# Minibinder replacements against a Castellaniella histidine phosphatase family protein

Target sequence: MAMSNNPRTGSAVPSQGPRLLLIRHTAPEIAPGLCYGRLDIPARPQELDAWLADWDSGRHPGQPWAGYRQVLSSPAQRCRTLAIALAQRLGLPLHIDPAWQEMDFGAWEGQSWDAIGQPAIDAWAADPLDFAPGDGESACAMAQRVVAAYAAWRLQGQDTILVTHGGVIRLLQVWHAVLPANGPAPDQAALQSACRQALDQAPPPCGGLLLLEPSPAP

Starting minibinder, 93 residues: MVTKEEVAEVVKRIGNLTLKEDDIIIDGDNIYLTFRAPEDSDLQEESSRLRIKITMIAGVFWAKGYDVSFNVNLRVGDKFKKFEISKDNIDYQ

Here is the predicted structure of the unmutated complex.
């Protein structure tokens, strides 16, 4: 039944559109309770090594690793080192793109939440879409760059593994689910609605995987 | 060990939120908080605002060396949302 709607050929080929496997970087090497997003913190070596050992042992079950054509990654060390290791294991090309970076927290980067303080936290909570923590990025500004990169990936049409961050993953989860099956790029109102929904989503844990099932192509 | 008094203090100081002792339950490393917003509040907006604040409150306890998770129940009239904040599932990072 679903195969009759293949937009490219009309054949009995499986689901249309490419798969996107999201991987959240493993735990970073930073003291707990500090703010970070754009700050280039490496992954803890023990956590990265354990994740890769689990991968080598087949302990990431239920994930179809066959058929992927590329690995994409945020430039952050905590993403890039995992992405390099995985691309080597799978024999896939790797592309680094700043569009997949976590939200930029500006001047808040590296500070404890005590040091940032209640008035700044209240300002952020009162306008979570448009307030830019630390004069970095607002949630909407981050969403604009991520959605643009997602659209470019969709047009490329390749099954892809993306190593990125919690904020990016929760946005992509929402955006992928609400994207019109056969429509043009959604308008700004759709973007703002997705941002608002994403603020209510929990990302997977560090090192966690999330497969976005292929969506129908036009 | 984290106490209800310490939780209420940080919630007030960092979040500008007031909790009664009965709204705080501590079970080992799991802290359960109940918040109530006015019945005419938008549940999704209040939830998003609260997630931001609880993430920062959790960060204060993590910086002190506590490995605690916060389990939040937000109530708006008869509606509710639940969410968890832990070191592994921080919304941003």
């Amino acid at each position: 039944m679903a195969m009759s709607n293949n937009p490219r050929t009309g054949s009995a080929v499986p689901s249309q559109g490419p798969r996107l496997l999201l991987i959240r970087h493993t735990a970073p090497e930073i003291a707990p309770g500090l703010c970070y997003g754009r700050l280039d913190i490496p992954a803890r070596p023990q956590e990265l090594d354990a994740w890769l050992a689990d991968w080598d042992s087949g302990r990431h079950p239920g994930q179809p690793w066959a058929g992927y054509r590329q690995v994409l990654s945020s430039p952050a060390q905590r993403c890039r080192t995992l992405a390099i290791a995985l691309a080597q294991r799978l024999g896939l090309p790797l592309h680094i793109d700043p569009a997949w970076q976590e939200m930029d927290f500006g001047a808040w980067e590296g500070q404890s939440w005590d040091a940032i303080g209640q008035p700044a936290i209240d300002a952020w909570a009162a306008d979570p879409l448009d307030f830019a923590p630390g004069d970095g990025e607002s949630a909407c500004a981050m969403a604009q760059r991520v959605v643009a990169a997602y659209a470019a990936w969709r047009l490329q049409g390749q099954d892809t593994i993306l190593v990125t961050h919690g904020g990016v993953i929760r946005l992509l989860q929402v955006w992928h689910a609400v994207l019109p099956a056969n429509g043009p790029a959604p308008d700004q109102a759709a973007l703002q609605s997705a941002c608002r929904q994403a603020l209510d989503q929990a990302p997977p844990p560090c090192g966690g995987l999330l497969l976005l099932e292929p969506s129908p192509a036009p | 060990m984290v106490t209800k008094e310490e939780v209420a203090e940080v919630v007030k100081r960092i979040g500008n939120l007031t909790l009664k002792e009965d709204d705080i339950i501590i079970d080992g490393d799991n802290i359960y908080l109940t918040f109530r917003a006015p019945e005419d509040s938008d549940l999704q907006e209040e939830s998003s605002r609260l997630r931001i604040k609880i993430t920062m409150i959790a960060g204060v306890f993590w910086a002190k060396g506590y490995d605690v998770s916060f389990n939040v129940n937000l109530r708006v009239g008869d509606k509710f949302k639940k969410f968890e904040i832990s070191k592994d599932n921080i919304d941003y990072q």

The site on the Castellaniella protein included a helical surface bearing Trp113, Asp114, Ile121, Asp122 and Trp124, a stretch around Asp200, a loop around Pro32, and a pocket near Arg24, Phe105 and Arg170. The starting binder laid its second helix across the site, reached Asp114 with its first helix, and put its C-terminal tail into the pocket.

All structures and outcomes here were computed, and none came from an assay. Each mutant was made from the baseline, meaning the best design up to that point, and compared with it.

## 1. Q44I and M56Q

Both replacements lay in the binder's second helix. Gln44 had hydrogen-bonded to the backbone of target Arg196, and Met56 had rested against target Trp113, Ile121 and Trp124. The modelled interface was plausibly less stable afterwards, and the baseline was kept.

Ile44 touched Arg196 without the hydrogen bond, while Gln56 lost Trp124. A polar amide probably suited this hydrophobic patch poorly, though either replacement could have been responsible.

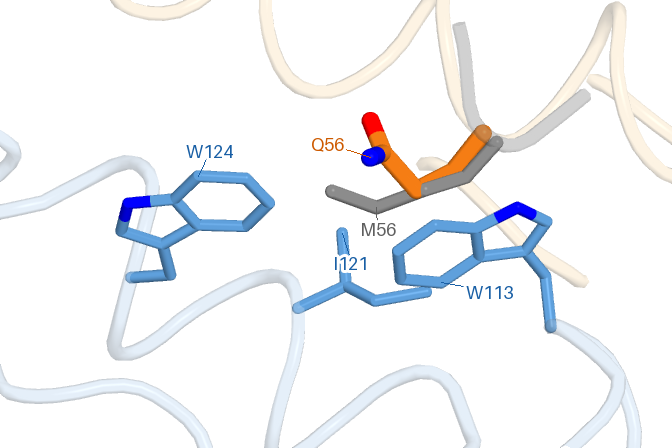
M56Q beside target Trp113, Ile121 and Trp124, with the old side chain gray, the new one orange and target residues blue. Here and below, any dashes link polar atoms that lie close in one sampled model; only those that persist from model to model count as bonds in the text.

## 2. I14L and Y92V

Binder Ile14, in the first helix, had leaned on target Asp114. Tyr92, in the tail, had lain against target Met103, Phe105, Trp124 and Arg170, hydrogen-bonding to the last. The model returned essentially unaltered binding, so neither replacement was kept.

Leu14 shifted to target Gly117 and Ile121, whereas Val92 only grazed the pocket. Losing so much aromatic contact at no net cost was surprising. Leucine's new packing, or a new salt bridge from binder Arg51 to target Asp200, may have compensated.

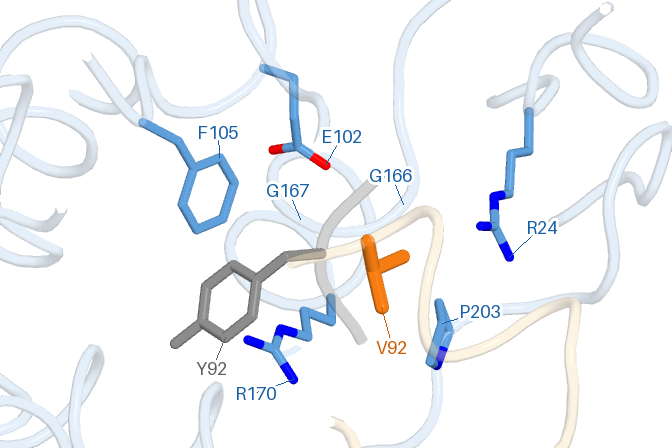
Y92V near target Arg24, Glu102, Phe105 and Arg170.

## 3. Q44W and D88V

Binder Gln44 had its hydrogen bond to target Arg196, and Asp88, near the tail, had a backbone-to-backbone hydrogen bond with target Cys206. This mutant was predicted to bind about as strongly as the baseline, which stayed in place.

Trp44 preserved the Arg196 bond and spread over that residue and target Leu199 and Asp200. Val88 lost the Cys206 bond and made only glancing contact. A gain and a loss may have cancelled.

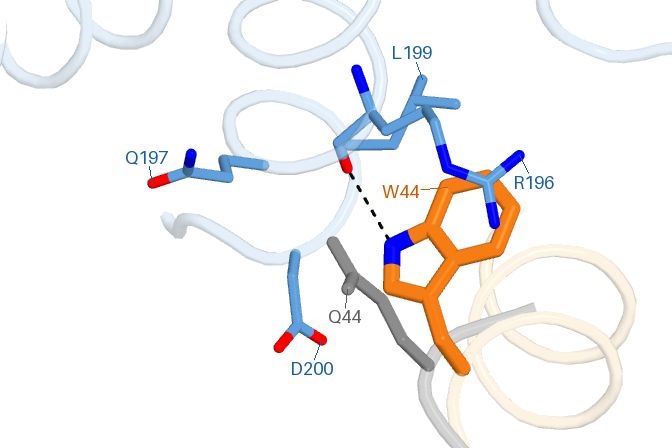
Q44W with target Arg196, Gln197, Leu199 and Asp200.

## 4. R51E and A63L

In the second helix, binder Arg51 had touched target Asp200 and hydrogen-bonded to the Gln201 backbone, while sitting near the like-charged target Arg170. Ala63 had just brushed target Pro32 and Gly33. Predicted affinity fell sharply, and the pair was dropped.

The model could not place this mutant reliably, leaving no contacts to interpret. Glutamate next to Asp200 would be expected to repel it, making the charge reversal a plausible but unproven cause.

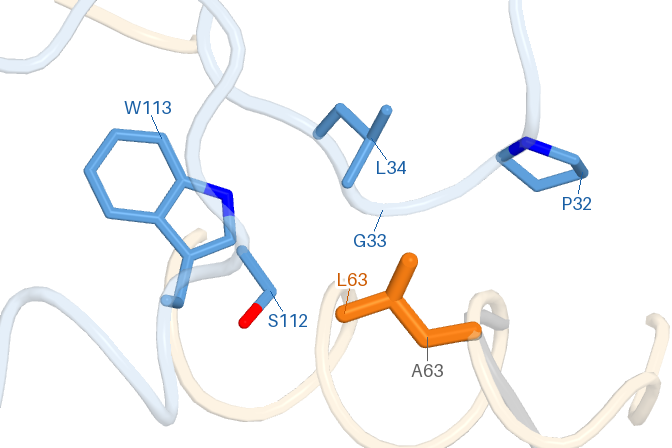
A63L, overlaid on the earlier design's pose, near target Pro32, Gly33, Leu34 and Ser112.

## 5. I14Q

This single replacement changed binder Ile14, which had rested on target Asp114. The computed interface was plausibly less stable, and the baseline was retained.

Gln14 hydrogen-bonded to the backbone of target Trp113 but gave up the packing on Asp114. Farther away, binder Ile90 lost its backbone bond to target Arg24. The new polar bond apparently did not make up for a nonpolar side chain, consistent with leucine having been tolerated in mutant 2.

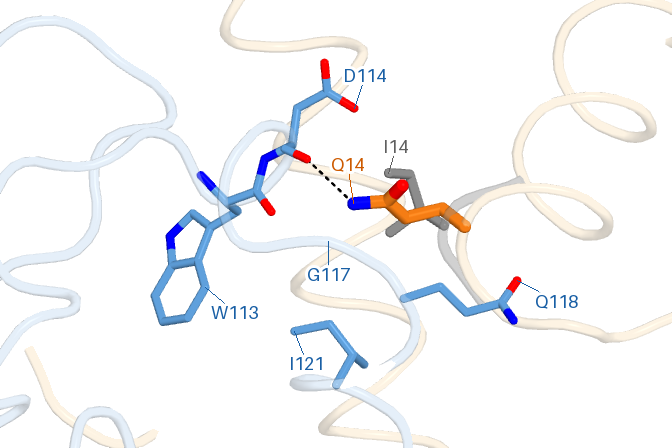
I14Q among target Trp113, Asp114, Gln118 and Ile121.

## 6. G15S and N16D

Binder Gly15, at the end of the first helix, had scarcely reached target Asp122, and Asn16, in the following loop, had lain against target Gln118. The model indicated impaired binding, so neither replacement went forward.

Ser15 remained marginal, and Asp16 drew back from Gln118. An added negative charge near Asp122 may have been unfavorable, or serine may have strained a turn that suited glycine.

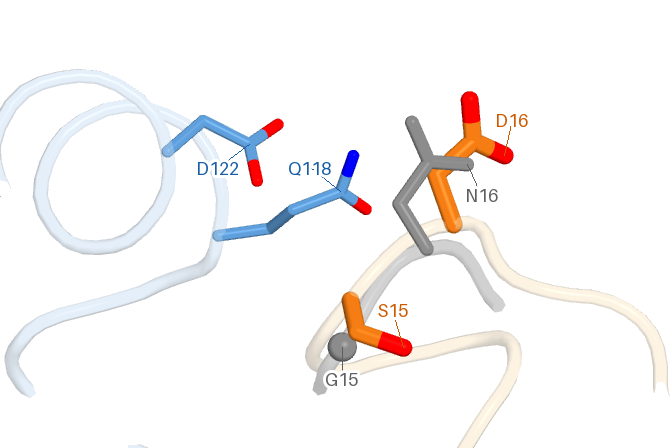
G15S and N16D beside target Gln118 and Asp122.

## 7. I90L

Ile90, in the binder's tail, had hydrogen-bonded through its backbone to target Arg24. The mutant was expected to bind about as strongly as the baseline and was not adopted.

Leu90 made the same bond. Because the contact used the main chain, exchanging similar hydrophobic side chains probably mattered little.

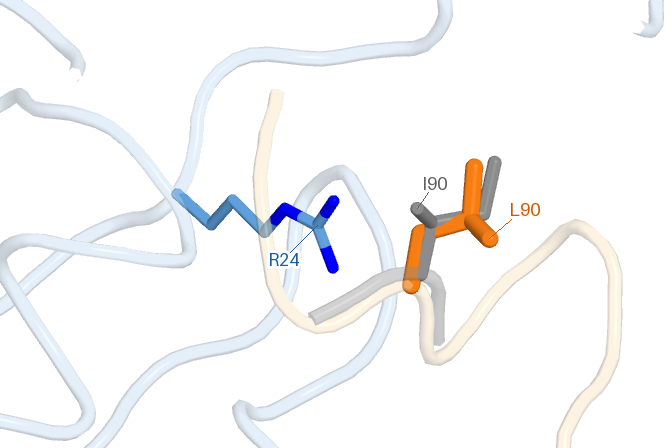
I90L next to target Arg24.

## 8. R49D and Y92W

Binder Arg49, in the second helix, had touched target Ala125, and Tyr92 had occupied the pocket by target Phe105, Trp124 and Arg170. Relative to the baseline, computed affinity was greatly lowered, and both replacements were discarded.

No trustworthy bound structure emerged. Tryptophan may have been too bulky for a pocket that had accepted valine, or Asp49 may have been repelled by a surface already carrying Asp122.

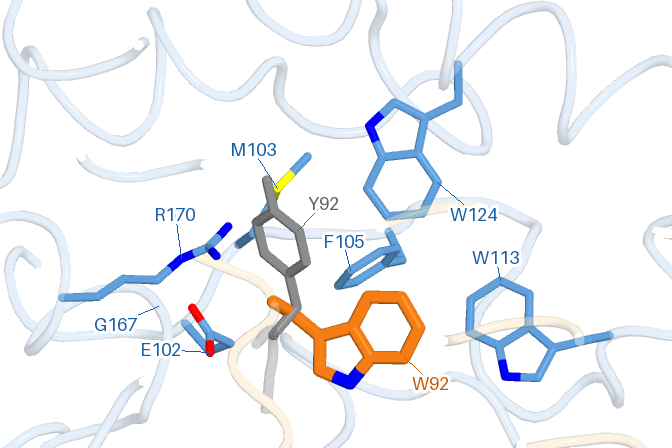
Y92W, overlaid on the earlier design's pose, among target Met103, Phe105, Trp124 and Arg170.

## 9. I52Y

Ile52, midway along the binder's second helix, had nestled against target Trp124, Ala125 and Pro128. The interface was predicted to be much less stable after the replacement, and the baseline stood.

Tyr52 kept those partners and also reached target Leu199. However, binder Ser47 lost its hydrogen bond to target Asp200, and Arg51 lost its packing there. The larger ring probably nudged the helix out of position, costing more than the extra contact supplied.

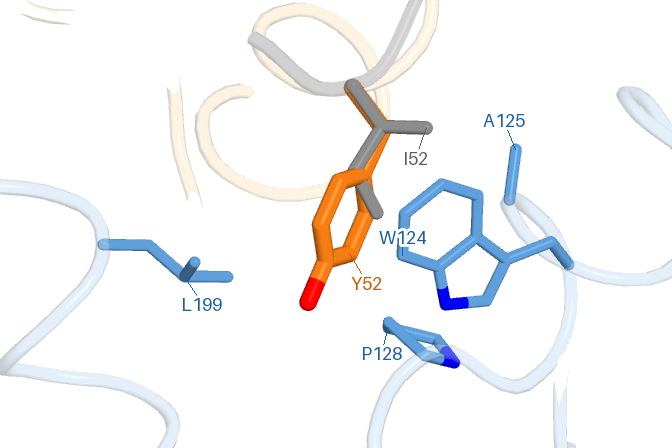
I52Y against target Trp124, Ala125, Pro128 and Leu199.

## 10. R13Q and M56E

Binder Arg13, in the first helix, had formed a salt bridge with target Asp114, and Met56 had covered target Trp113, Ile121 and Trp124. Modelled binding was impaired, and the pair was set aside.

Gln13 lost the salt bridge, and binder Ile14 and Asn16 lost their packing too. Glu56 hydrogen-bonded to the backbone of target Gln118 and kept Ile121, but left both tryptophans. Removing a charge pair and putting a carboxylate on a hydrophobic patch could each have hurt.

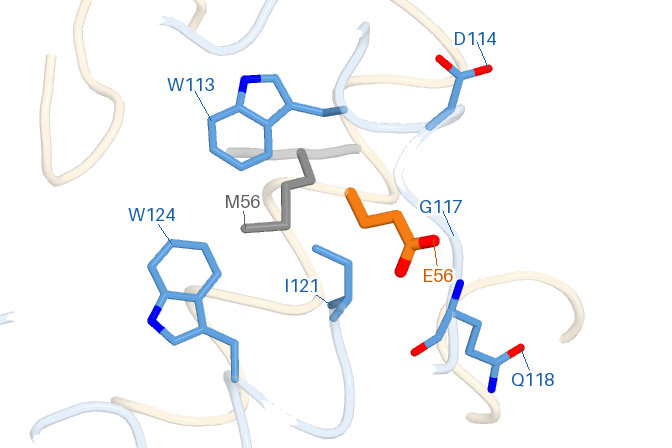
M56E near target Trp113, Gln118, Ile121 and Trp124.

## 11. G59Q

Gly59, late in the binder's second helix, had made only faint contact with target Gly33 and Trp113. The mutant was predicted to bind more strongly and became the new baseline.

Gln59 packed against both residues. Binder Ser48 and Arg51 also gained hydrogen bonds to target Asp200, although binder Trp62 and Lys87 left target Pro32. Glutamine likely filled space that glycine had left empty, and it may have steadied the helix as well.

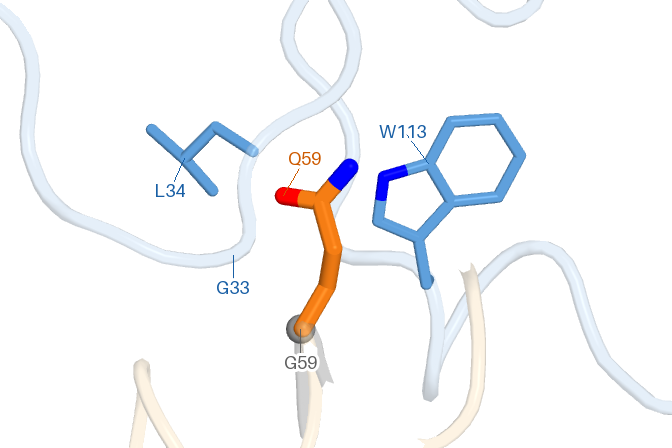
G59Q beside target Gly33, Leu34 and Trp113.

## 12. A63L and D91P

Binder Ala63 had lain at the edge of target Pro32 and Gly33. Asp91, in the tail, had a salt bridge with target Arg170 and a backbone bond to target Gly167. Computed affinity rose, and both replacements joined G59Q in the baseline.

Leu63 settled against target Leu34 and Ser112 and made a backbone hydrogen bond with Pro32. Pro91 traded the salt bridge for a backbone bond to Arg170, and binder Gln59 gained a hydrogen bond to target Trp113. Better packing and a stiffer tail may both have helped. With A63L accommodated here, R51E became the likelier cause of the drop in mutant 4.

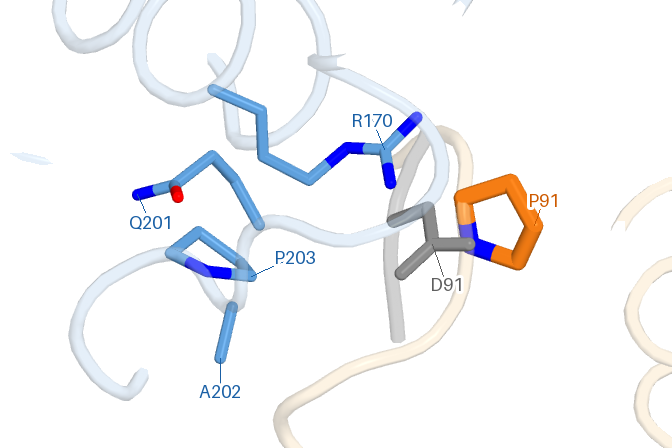
D91P with target Arg170, Gln201, Ala202 and Pro203.

## 13. I14V and R49L

Binder Ile14 had touched target Asp114, and Arg49 had touched target Ala125. The modelled interface was far less stable with these replacements, so the baseline was unchanged.

The shorter Val14 barely reached the target, while Leu49 still met Ala125. These modest differences did not explain so large a drop. Both mutants lacking Arg49 fared very poorly, hinting that its charge mattered, but each carried a second replacement.

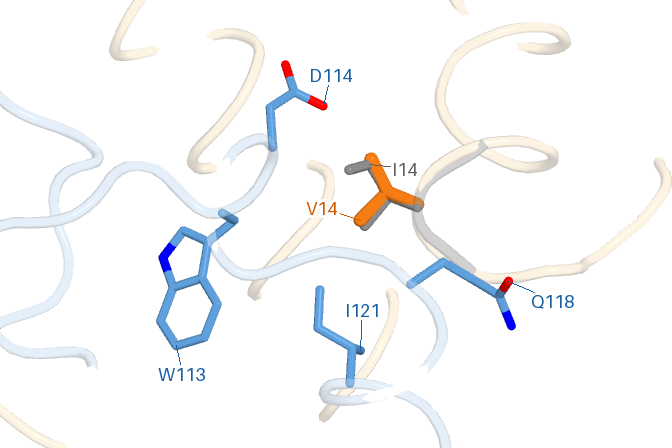
I14V near target Trp113, Asp114, Gln118 and Ile121.

## 14. K53R and L63K

Binder Lys53, in the second helix, had a salt bridge with target Asp122 and touched Ala125. Leu63 had contacted target Pro32, Leu34 and Ser112. The model reported impaired binding, and neither replacement was retained.

Arg53 kept lysine's interactions. Lys63 hydrogen-bonded to Ser112 but lost Leu34 and the Pro32 backbone bond, and binder Gln59 lost its bond to target Trp113. The loss of hydrophobic packing at position 63 seemed the more probable cause, though it was not tested alone.

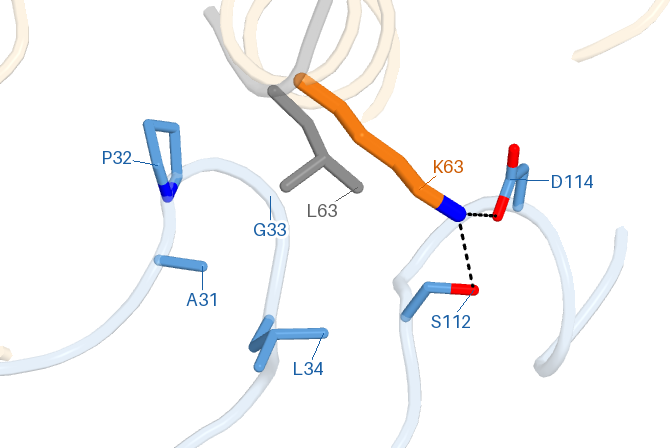
L63K beside target Pro32, Gly33, Leu34 and Ser112.

## 15. S48I and M56A

In the second helix, binder Ser48 had by now only skimmed target Leu199, while Met56 lay on target Trp113, Ile121 and Trp124. This mutant was predicted to bind more strongly than the baseline, and both replacements were carried forward.

Ile48 fitted against target Pro128, Arg196, Leu199 and Asp200. Ala56 kept Trp113 and Ile121, and binder Asn16 and Ser47 gained hydrogen bonds to target Asp122 and Asp200, respectively. Isoleucine plausibly filled a vacant nonpolar corner, and alanine may have let the helix sit closer. Their contributions could not be separated.

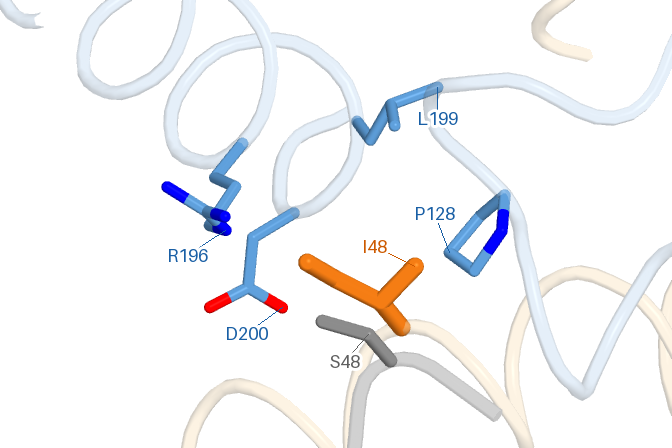
S48I among target Pro128, Arg196, Leu199 and Asp200.

## Final design and what the target wants

The best design was mutant 15, carrying S48I, M56A, G59Q, A63L and D91P. It had a confidently modelled interface and was predicted to bind far better than the starting binder.

Final sequence: MVTKEEVAEVVKRIGNLTLKEDDIIIDGDNIYLTFRAPEDSDLQEESIRLRIKITAIAQVFWLKGYDVSFNVNLRVGDKFKKFEISKDNIPYQ

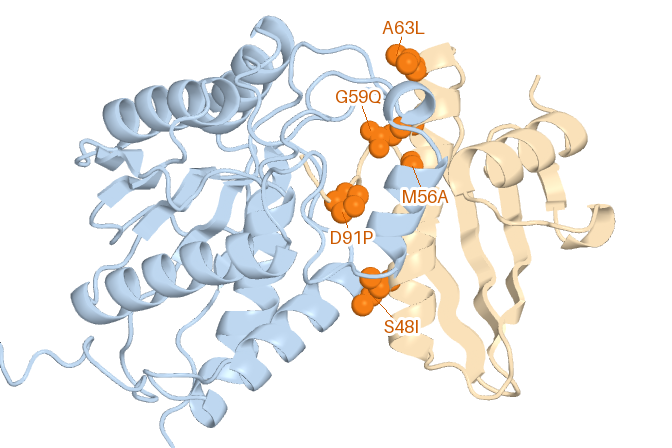
The final complex, with the target pale blue, the binder pale orange and side chains that differ from the start as orange spheres.

The predictions favored a second helix that fitted closely along its length. Every improvement included a larger side chain where a small one had barely reached the target: isoleucine at binder position 48, glutamine at 59 or leucine at 63. Only Gln59 was tested alone. Position 52 preferred isoleucine to the bulkier tyrosine, and position 56 appeared to want a nonpolar residue, with alanine sufficient alongside Ile48. In the first helix, position 14 did best with isoleucine or leucine.

The favored designs also met the target's acidic residues with positive charges: binder Arg13 at Asp114, Lys53 at Asp122, and Arg51 and Lys81 at Asp200. Arg49 seemed worth keeping too. The tail held target Arg24, Glu102, Gly166 and Gly167 largely through backbone bonds, with binder Tyr92 in the pocket and Gln93 against target Tyr36. It tolerated leucine at 90, proline at 91 and valine at 92.

The predictions argued most directly against tyrosine at binder position 52 and glutamine at 14. On the weaker evidence of paired replacements, they also disfavored acidic residues at 16, 49 and 51, polar ones at 56, valine at 14, lysine at 63 and tryptophan at 92.